# Designing a minibinder for an Orange domain-containing protein

A methionine stands out on one helix of this site, offering a flexible, greasy side chain among leucines, isoleucines and glycines. The target is an Orange domain-containing protein, possibly just one domain of it, and the binder is a helical, 63-residue minibinder. All structures and binding effects here are computed; none is measured.

Target sequence: MNELVSRIAEKVGIEPEVAEKAVGMMLGFLQREAADGPVAKMIEAIPGAMDLVARYNGEGEGKGLLGGLMSAIGGGGIMGLGQQLMAQGLGMGEITTLAKETIVVAREYAGDEAVDEVVASVPGLSQFV

Starting binder sequence: SREEIREALEEALEELPPGVHEDFLDFFLKNAKYYLKDNPEFLRMIRSVVEELKEEVRRRRAQ

Backbone model:
């Protein structure tokens, strides 16, 4: 089992299978939201992260009318990610812990500078840091 | 419009477990506050709709 998935499952208190999907969805969201390569550099540095992104590609996208509403307020896809994570049964506390622990792991492997660039480049992500 | 906001949020809630409905609405309002700093009228409308839906969620769970 991937170290990132294992740490997320333990830290959040959820099943490894749920953590795996949630992480894949979150990383895929980051990859779709970044215009340049800082997310790619971060994902390449984290063992197994590319496989998770590939496996869950597209699953963190919002559905239905919510997407249009988010565009109207000027928001990015972060509500779609939140919608899909909550569809897994994750509450806001669990999602916050998941995001923070993922950032902790990313800093350990990719370095603080790379992670800071990702946070700066993704709309709404600063809410979790 | 207010009706469009409510419809979008109601649709999103239908796909979610009831236990996370209030969390979703709070998350949406947090994002709206972040992005609508310069549009207080739109933010007030969104807040009003969110509060109405949260009351409905609480009412349904109390039954």
């Amino acid at each position: 089992m991937n170290e990132l998935v294992s740490r997320i499952a333990e830290k959040v208190g959820i099943e490894p299978e749920v953590a795996e999907k949630a992480v894949g969805m979150m990383l895929g969201f980051l990859q779709r939201e970044a215009a340049d390569g800082p997310v790619a550099k971060m994902i390449e540095a984290i063992p197994g992260a590319m496989d998770l992104v590939a496996r869950y590609n597209g699953e963190g996208e919002g559905k239905g009318l919510l997407g249009g509403l988010m565009s109207a307020i000027g928001g990015g896809g972060i509500m779609g990610l939140g919608q899909q994570l909550m569809a897994q049964g994750l509450g806001m506390g669990e999602i916050t812990t998941l995001a923070k622990e993922t950032i902790v792991v990313a800093r350990e492997y990719a370095g603080d500078e790379a992670v800071d660039e990702v946070v700066a480049s993704v709309p709404g992500l600063s809410q979790f840091v | 419009s207010r009706e469009e906001i409510r419809e979008a949020l109601e649709e999103a809630l239908e796909e979610l477990p009831p236990g996370v409905h209030e969390d979703f609405l709070d998350f949406f309002l947090k994002n709206a506050k972040y992005y609508l700093k310069d549009n207080p009228e739109f933010l007030r409308m969104i807040r009003s709709v969110v509060e109405e839906l949260k009351e409905e969620v609480r009412r349904r769970r109390a039954q």

That methionine is target M79, which faces the binder's helix 2. Every substitution is in the binder, and each trial builds on the running best, initially the starting design.

Trial 1. Problem: What do A8L in helix 1 and K30G in helix 2 do? Solution: Predicted affinity is lower. A8 rests against target L65 and L69, while K30 only grazes target Q127. The variant has no reliable pose, so its contacts are unknown. Leucine may crowd its neighbours, or glycine may loosen the helix.

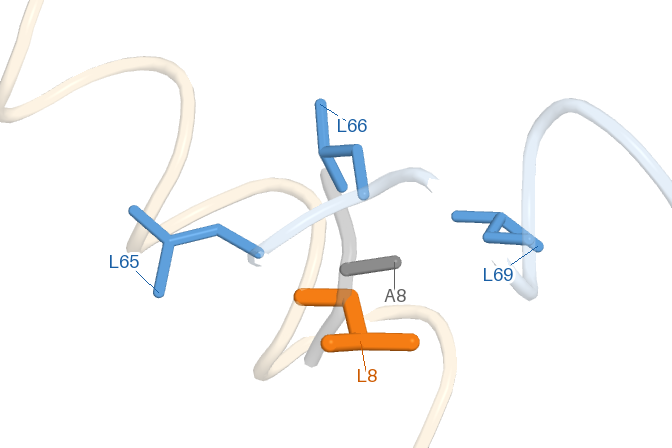
A8L beside target L65, L66 and L69, with the old side chain gray, the new one orange and target residues blue. The close-ups each come from a single predicted structure, whose polar contacts are dashed; only those that persist from model to model count as bonds in the text.

Trial 2. Problem: How does A8N fare alongside the loop substitution L16M? Solution: The prediction is about level, and the starting design stays. N8 trades target L65 for L66 and keeps L69. M16 retains target M86 but gives up Q83 and A87. Position 8 apparently has room for a modest polar side chain.

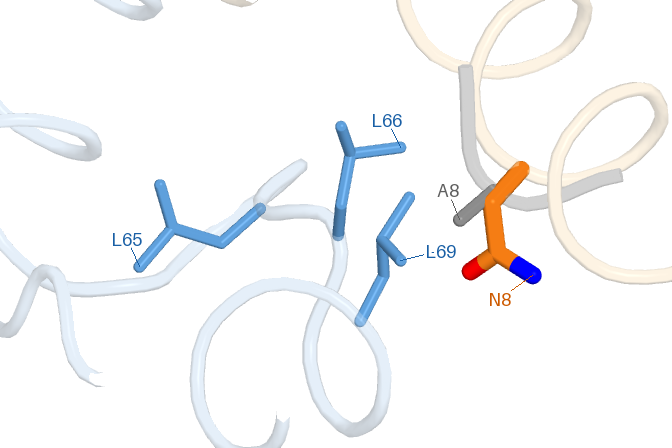
A8N with target L65, L66 and L69.

Trial 3. Problem: What happens with E7Q and A12S, both in helix 1? Solution: The pair is predicted to be tolerated, with no real gain, and is not kept. Q7 lies against target L65 as glutamate does, suggesting that the charge matters little. A12 sits against target L66, whereas serine only brushes L66 and Q83.

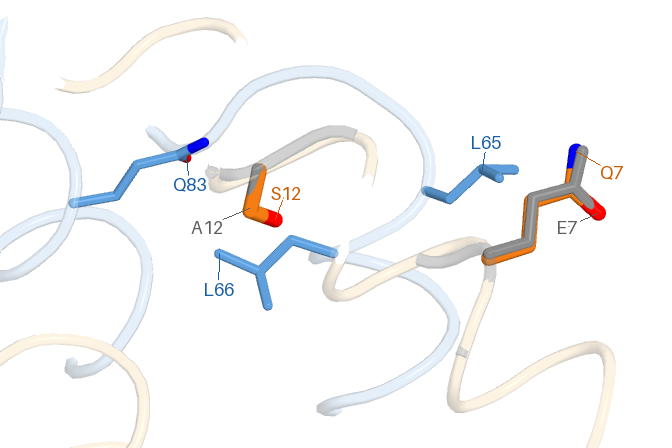
A12S and E7Q near target L65, L66 and Q83.

Trial 4. Problem: What follows from V20D and N31F in helix 2? Solution: The variant is a poorer predicted binder. In the running best, V20 touches target M86, and N31 meets target M79 and hydrogen-bonds to Q127. The variant cannot be placed with confidence. A charge beside methionine could be costly, as could losing the amide's hydrogen bond.

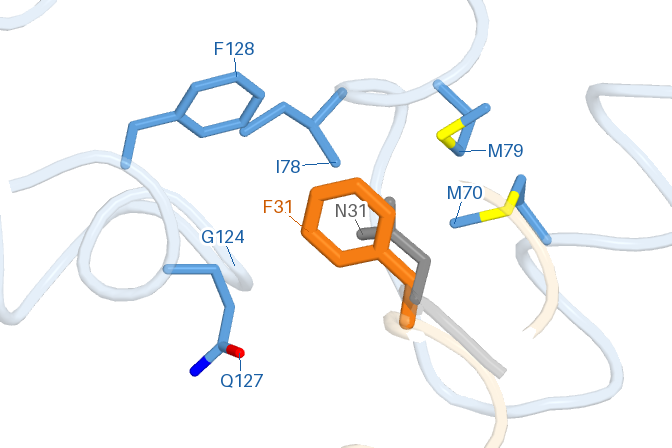
N31F among target M70, I78, M79, G124, Q127 and F128.

Trial 5. Problem: What does L16Y do on its own? Solution: Predicted affinity is much lower. This loop leucine nestles against target Q83, M86 and A87, and with tyrosine no dependable pose emerges. Since flexible methionine is accepted in trial 2, the rigid, bulky ring is probably a poor fit for the space.

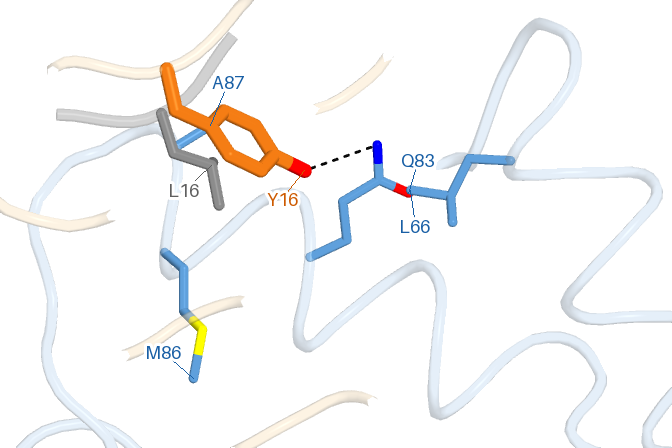
L16Y with target L66, Q83, M86 and A87.

Trial 6. Problem: How do N31Q and Y35F in helix 2 compare with the starting design? Solution: The modelled interface improves, and this becomes the running best. Q31 keeps target M79 and the hydrogen bond to Q127 while also reaching I78. F35 holds target I73, G74 and G75 and adds P123. Nearby, binder Y34 gains a hydrogen bond to target S126. A longer amide and a less polar ring plausibly suit this greasy patch, though their contributions cannot be separated.

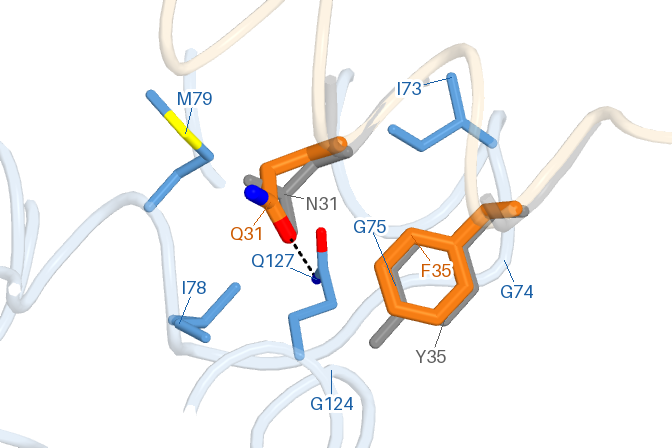
Y35F and N31Q with target I73, G74, G75, I78, M79, G124 and Q127.

Trial 7. Problem: What about E7Y in helix 1 with P17V in the loop? Solution: Predicted affinity hardly moves, so neither is carried forward. Y7 touches target L65, just as glutamate does. Proline's faint contact with target M86 and A87 disappears with valine. Neither position seems very selective.

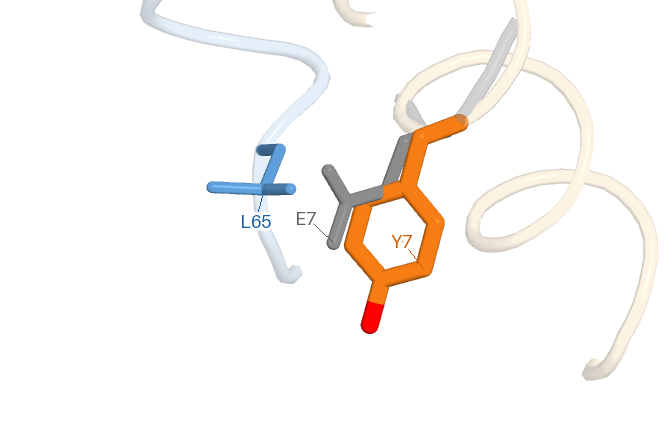
E7Y next to target L65.

Trial 8. Problem: What is the effect of E4F, near the start of helix 1? Solution: It comes out ahead in the prediction and joins the running best. Glutamate has no lasting contact with the target, but phenylalanine lies across target L65, G68 and L69. Binder I5 loses its hold on L69, yet covering these leucines with a ring appears to more than repay that loss.

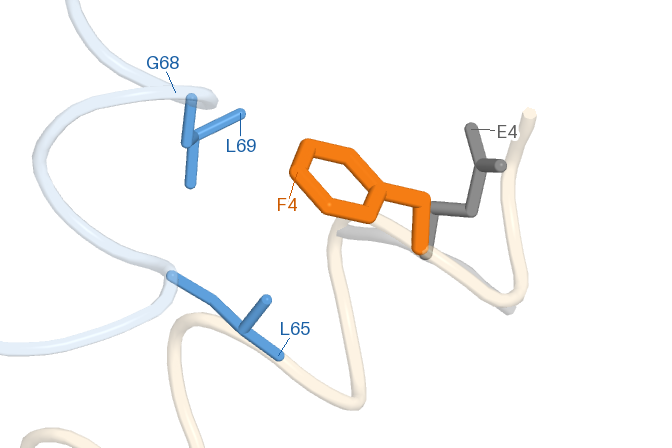
E4F with target L65, G68 and L69.

Trial 9. Problem: How do E11F in helix 1 and F42Y in helix 3 perform? Solution: The variant is a comparable predicted binder, and the running best stands. F11 still touches target L65 but cannot make glutamate's hydrogen bond to its backbone. Y42 keeps target I73 and loses A72. The hydrogen bond seems dispensable here, perhaps because nonpolar contact compensates.

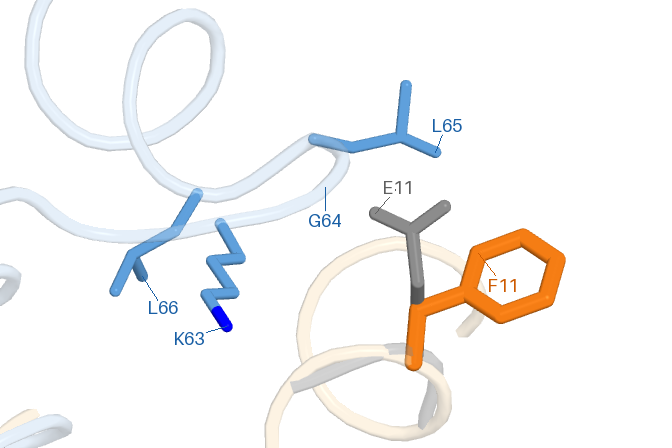
E11F beside target K63, G64, L65 and L66.

Trial 10. Problem: What if helix 1 takes F4M and A8E? Solution: The modelled interface deteriorates. M4 fails to keep the ring's contacts with target L65, G68 and L69, and E8 only skims the leucines that alanine rests on. Binder E11 also lets go of target L65. The missing ring, a charge facing nonpolar residues, or both may be loosening this helix's grip.

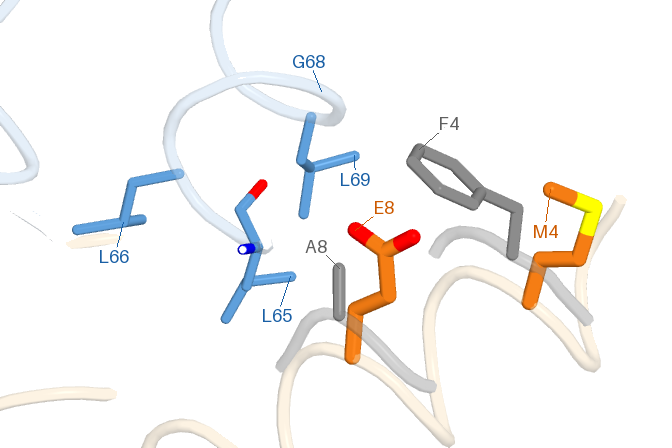
A8E and F4M with target L65, L66, G68 and L69.

Trial 11. Problem: What comes of F24D and F27L in helix 2? Solution: Together they are predicted to be severely damaging. Both original rings press on target M79 and M86, with F24 also meeting L66 and Q83, and F27 meeting G82, M92 and F128. The variant yields no trustworthy pose. Putting a charge into this hydrophobic centre while shrinking its neighbour is the likely cause.

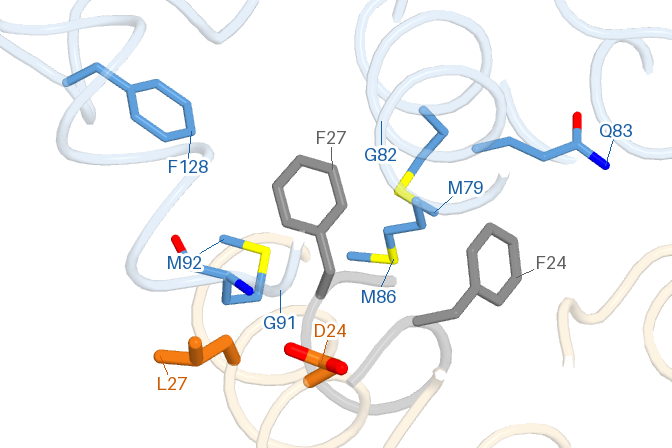
F27L and F24D, laid onto the earlier design's pose, with target M79, G82, Q83, M86, G91, M92 and F128.

Trial 12. Problem: Where do I5Y in helix 1 and F24M in helix 2 leave the design? Solution: It comes out behind in the prediction. Y5 reaches target A72, where isoleucine only grazes L69. M24 meets the same target residues as phenylalanine: L66, M79, Q83 and M86. Elsewhere, binder A12 loses a backbone hydrogen bond to target Q83, but the contacts do not clearly explain the result.

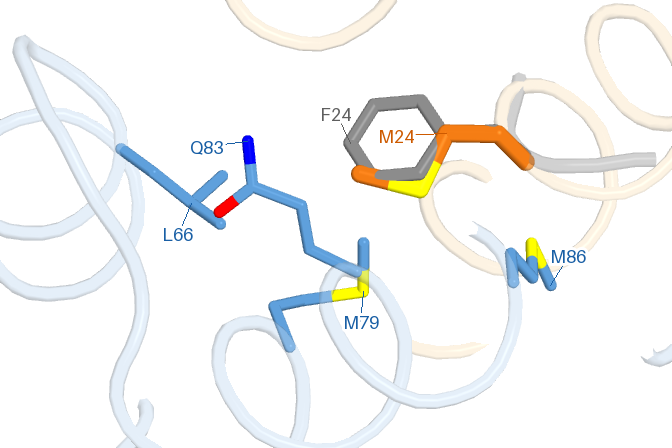
F24M among target L66, M79, Q83 and M86.

Trial 13. Problem: What do K30L in helix 2 and F42L in helix 3 bring? Solution: Predicted affinity is much higher, and both enter the running best. Lysine's glancing contact with target Q127 gives way to leucine resting on target F128, a natural hydrophobic partner. L42 drops the ring's contacts with target A72 and I73, while binder A8 and L9 shift from target L69 to L66. The F128 contact is an appealing explanation, although F42L may contribute too.

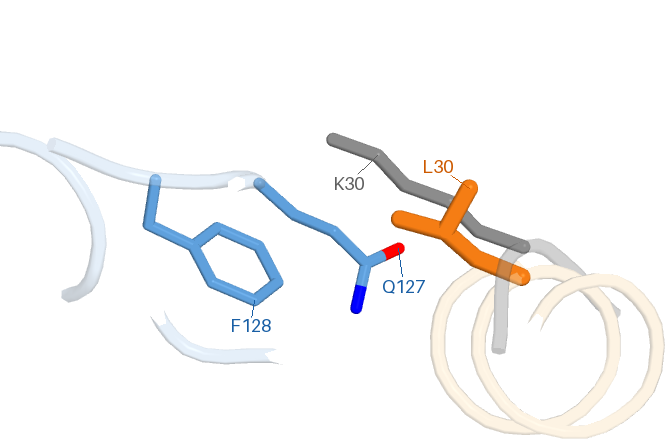
K30L with target Q127 and F128.

Trial 14. Problem: How does L30H fare alone? Solution: It makes a far poorer predicted binder. Histidine forms a hydrogen bond to target Q127 but abandons leucine's contact with F128, and binder A8 and L9 return to target L69. This single substitution shows that position 30 matters, and suggests that a polar bond there cannot replace hydrophobic packing.

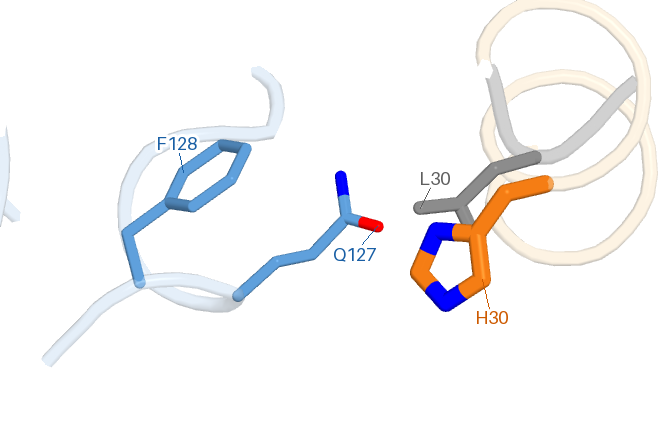
L30H with target Q127 and F128.

Trial 15. Problem: What happens with F27N in helix 2 and L36R in the following loop? Solution: The variant falls far behind in the prediction. F27 spans target I78, M79, G82, M86, M92 and F128, and L36 leans on target I73. No reliable pose is found for their replacements. Both put polar groups where the target offers mostly nonpolar surface, so either could be responsible.

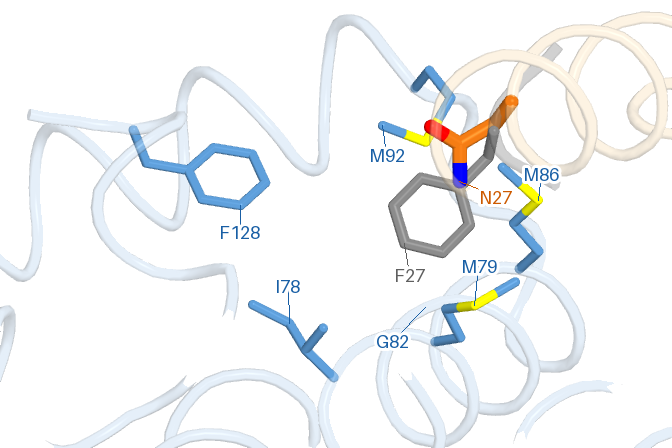
F27N among target I78, M79, G82, M86, M92 and F128.

Trial 16. Problem: What about F35L and L36A, where helix 2 meets the loop? Solution: Predicted affinity is lower. L35 keeps target I73, G74 and G75 but misses I78 and P123, which the ring reaches. A36 loses leucine's contact with target I73. The smaller side chains probably leave this edge of the site less well covered.

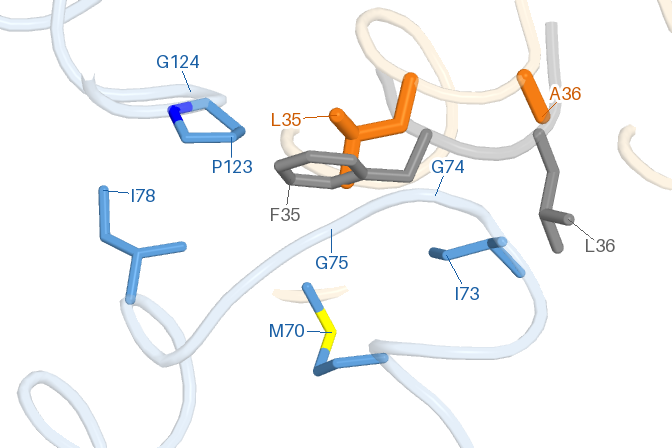
F35L and L36A with target M70, I73, G74, G75, I78, P123 and G124.

Trial 17. Problem: How does the design respond to E11Y in helix 1 and Q31S in helix 2? Solution: The modelled interface deteriorates sharply. Y11 loses both the packing and the hydrogen bond with target L65. S31 retains target M79 but neither I78 nor the bond to Q127. Because a ring at position 11 is tolerated in trial 9, suspicion leans toward the short serine, without clearing tyrosine.

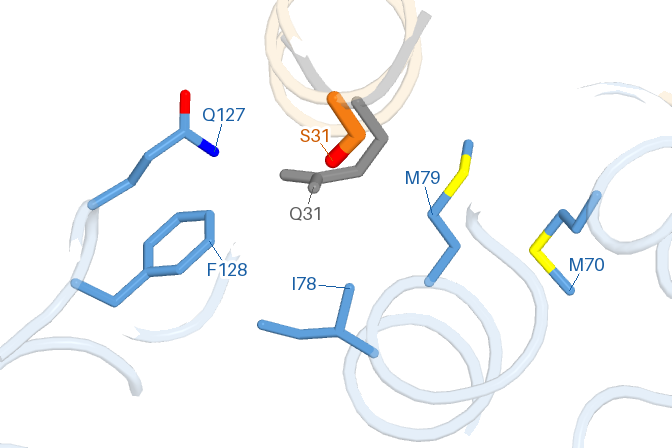
Q31S near target M70, I78, M79, Q127 and F128.

Trial 18. Problem: What results from Q31F and F35V in helix 2? Solution: The pair is predicted to be highly damaging. F31 keeps target I78 and M79 and adds M70, G75 and G124, but forfeits the hydrogen bond to Q127. V35 retains only target I73. The new ring's contacts apparently cannot offset losing the amide, the ring at position 35, or both.

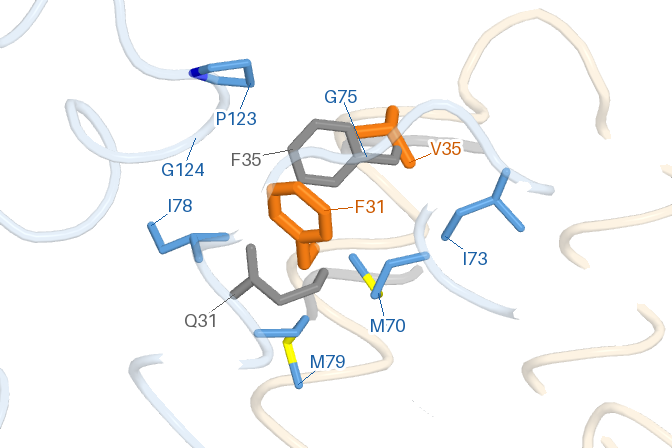
Q31F and F35V with target M70, I73, G75, I78, M79, P123 and G124.

The overall best is the design from trial 13, a far better predicted binder than the start, with a confidently modelled interface. It carries E4F, K30L, N31Q, Y35F and F42L.

Final binder sequence: SREFIREALEEALEELPPGVHEDFLDFFLLQAKYFLKDNPELLRMIRSVVEELKEEVRRRRAQ

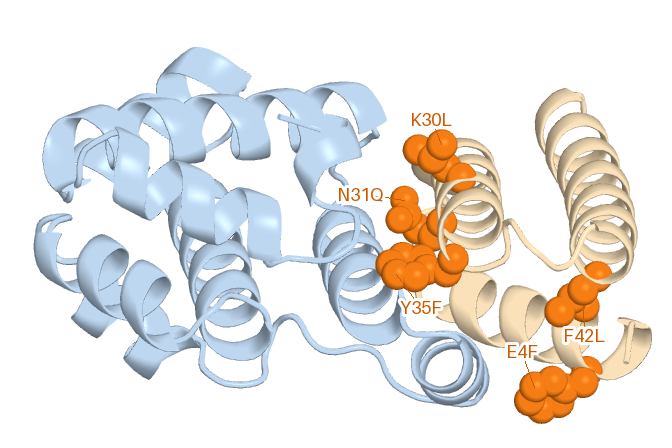
The whole final complex, with the target pale blue, the binder pale orange and side chains that differ from the start as orange spheres.

What does this target want from a binder? The predictions favor a broad hydrophobic face on helix 2. Binder F24, F27 and F28 gather around target M79, and leucine at position 30 extends that face to target F128. Glutamine at 31 and phenylalanine at 35 are favored as a pair, the amide bonding to target Q127 and the ring covering the stretch from I73 to G75, with binder L36 alongside.

On helix 1, the predictions favor phenylalanine at position 4, over target L65 and L69. Alanine serves at 8 and leucine at loop position 16, while position 7 accepts varied side chains.

They argue most directly against tyrosine at 16 and histidine at 30. Paired trials also caution against charged or polar replacements at 20, 24, 27 and 36, leucine or glutamate at 8, losing the amide at 31, and shrinking the side chains at 35 and 36.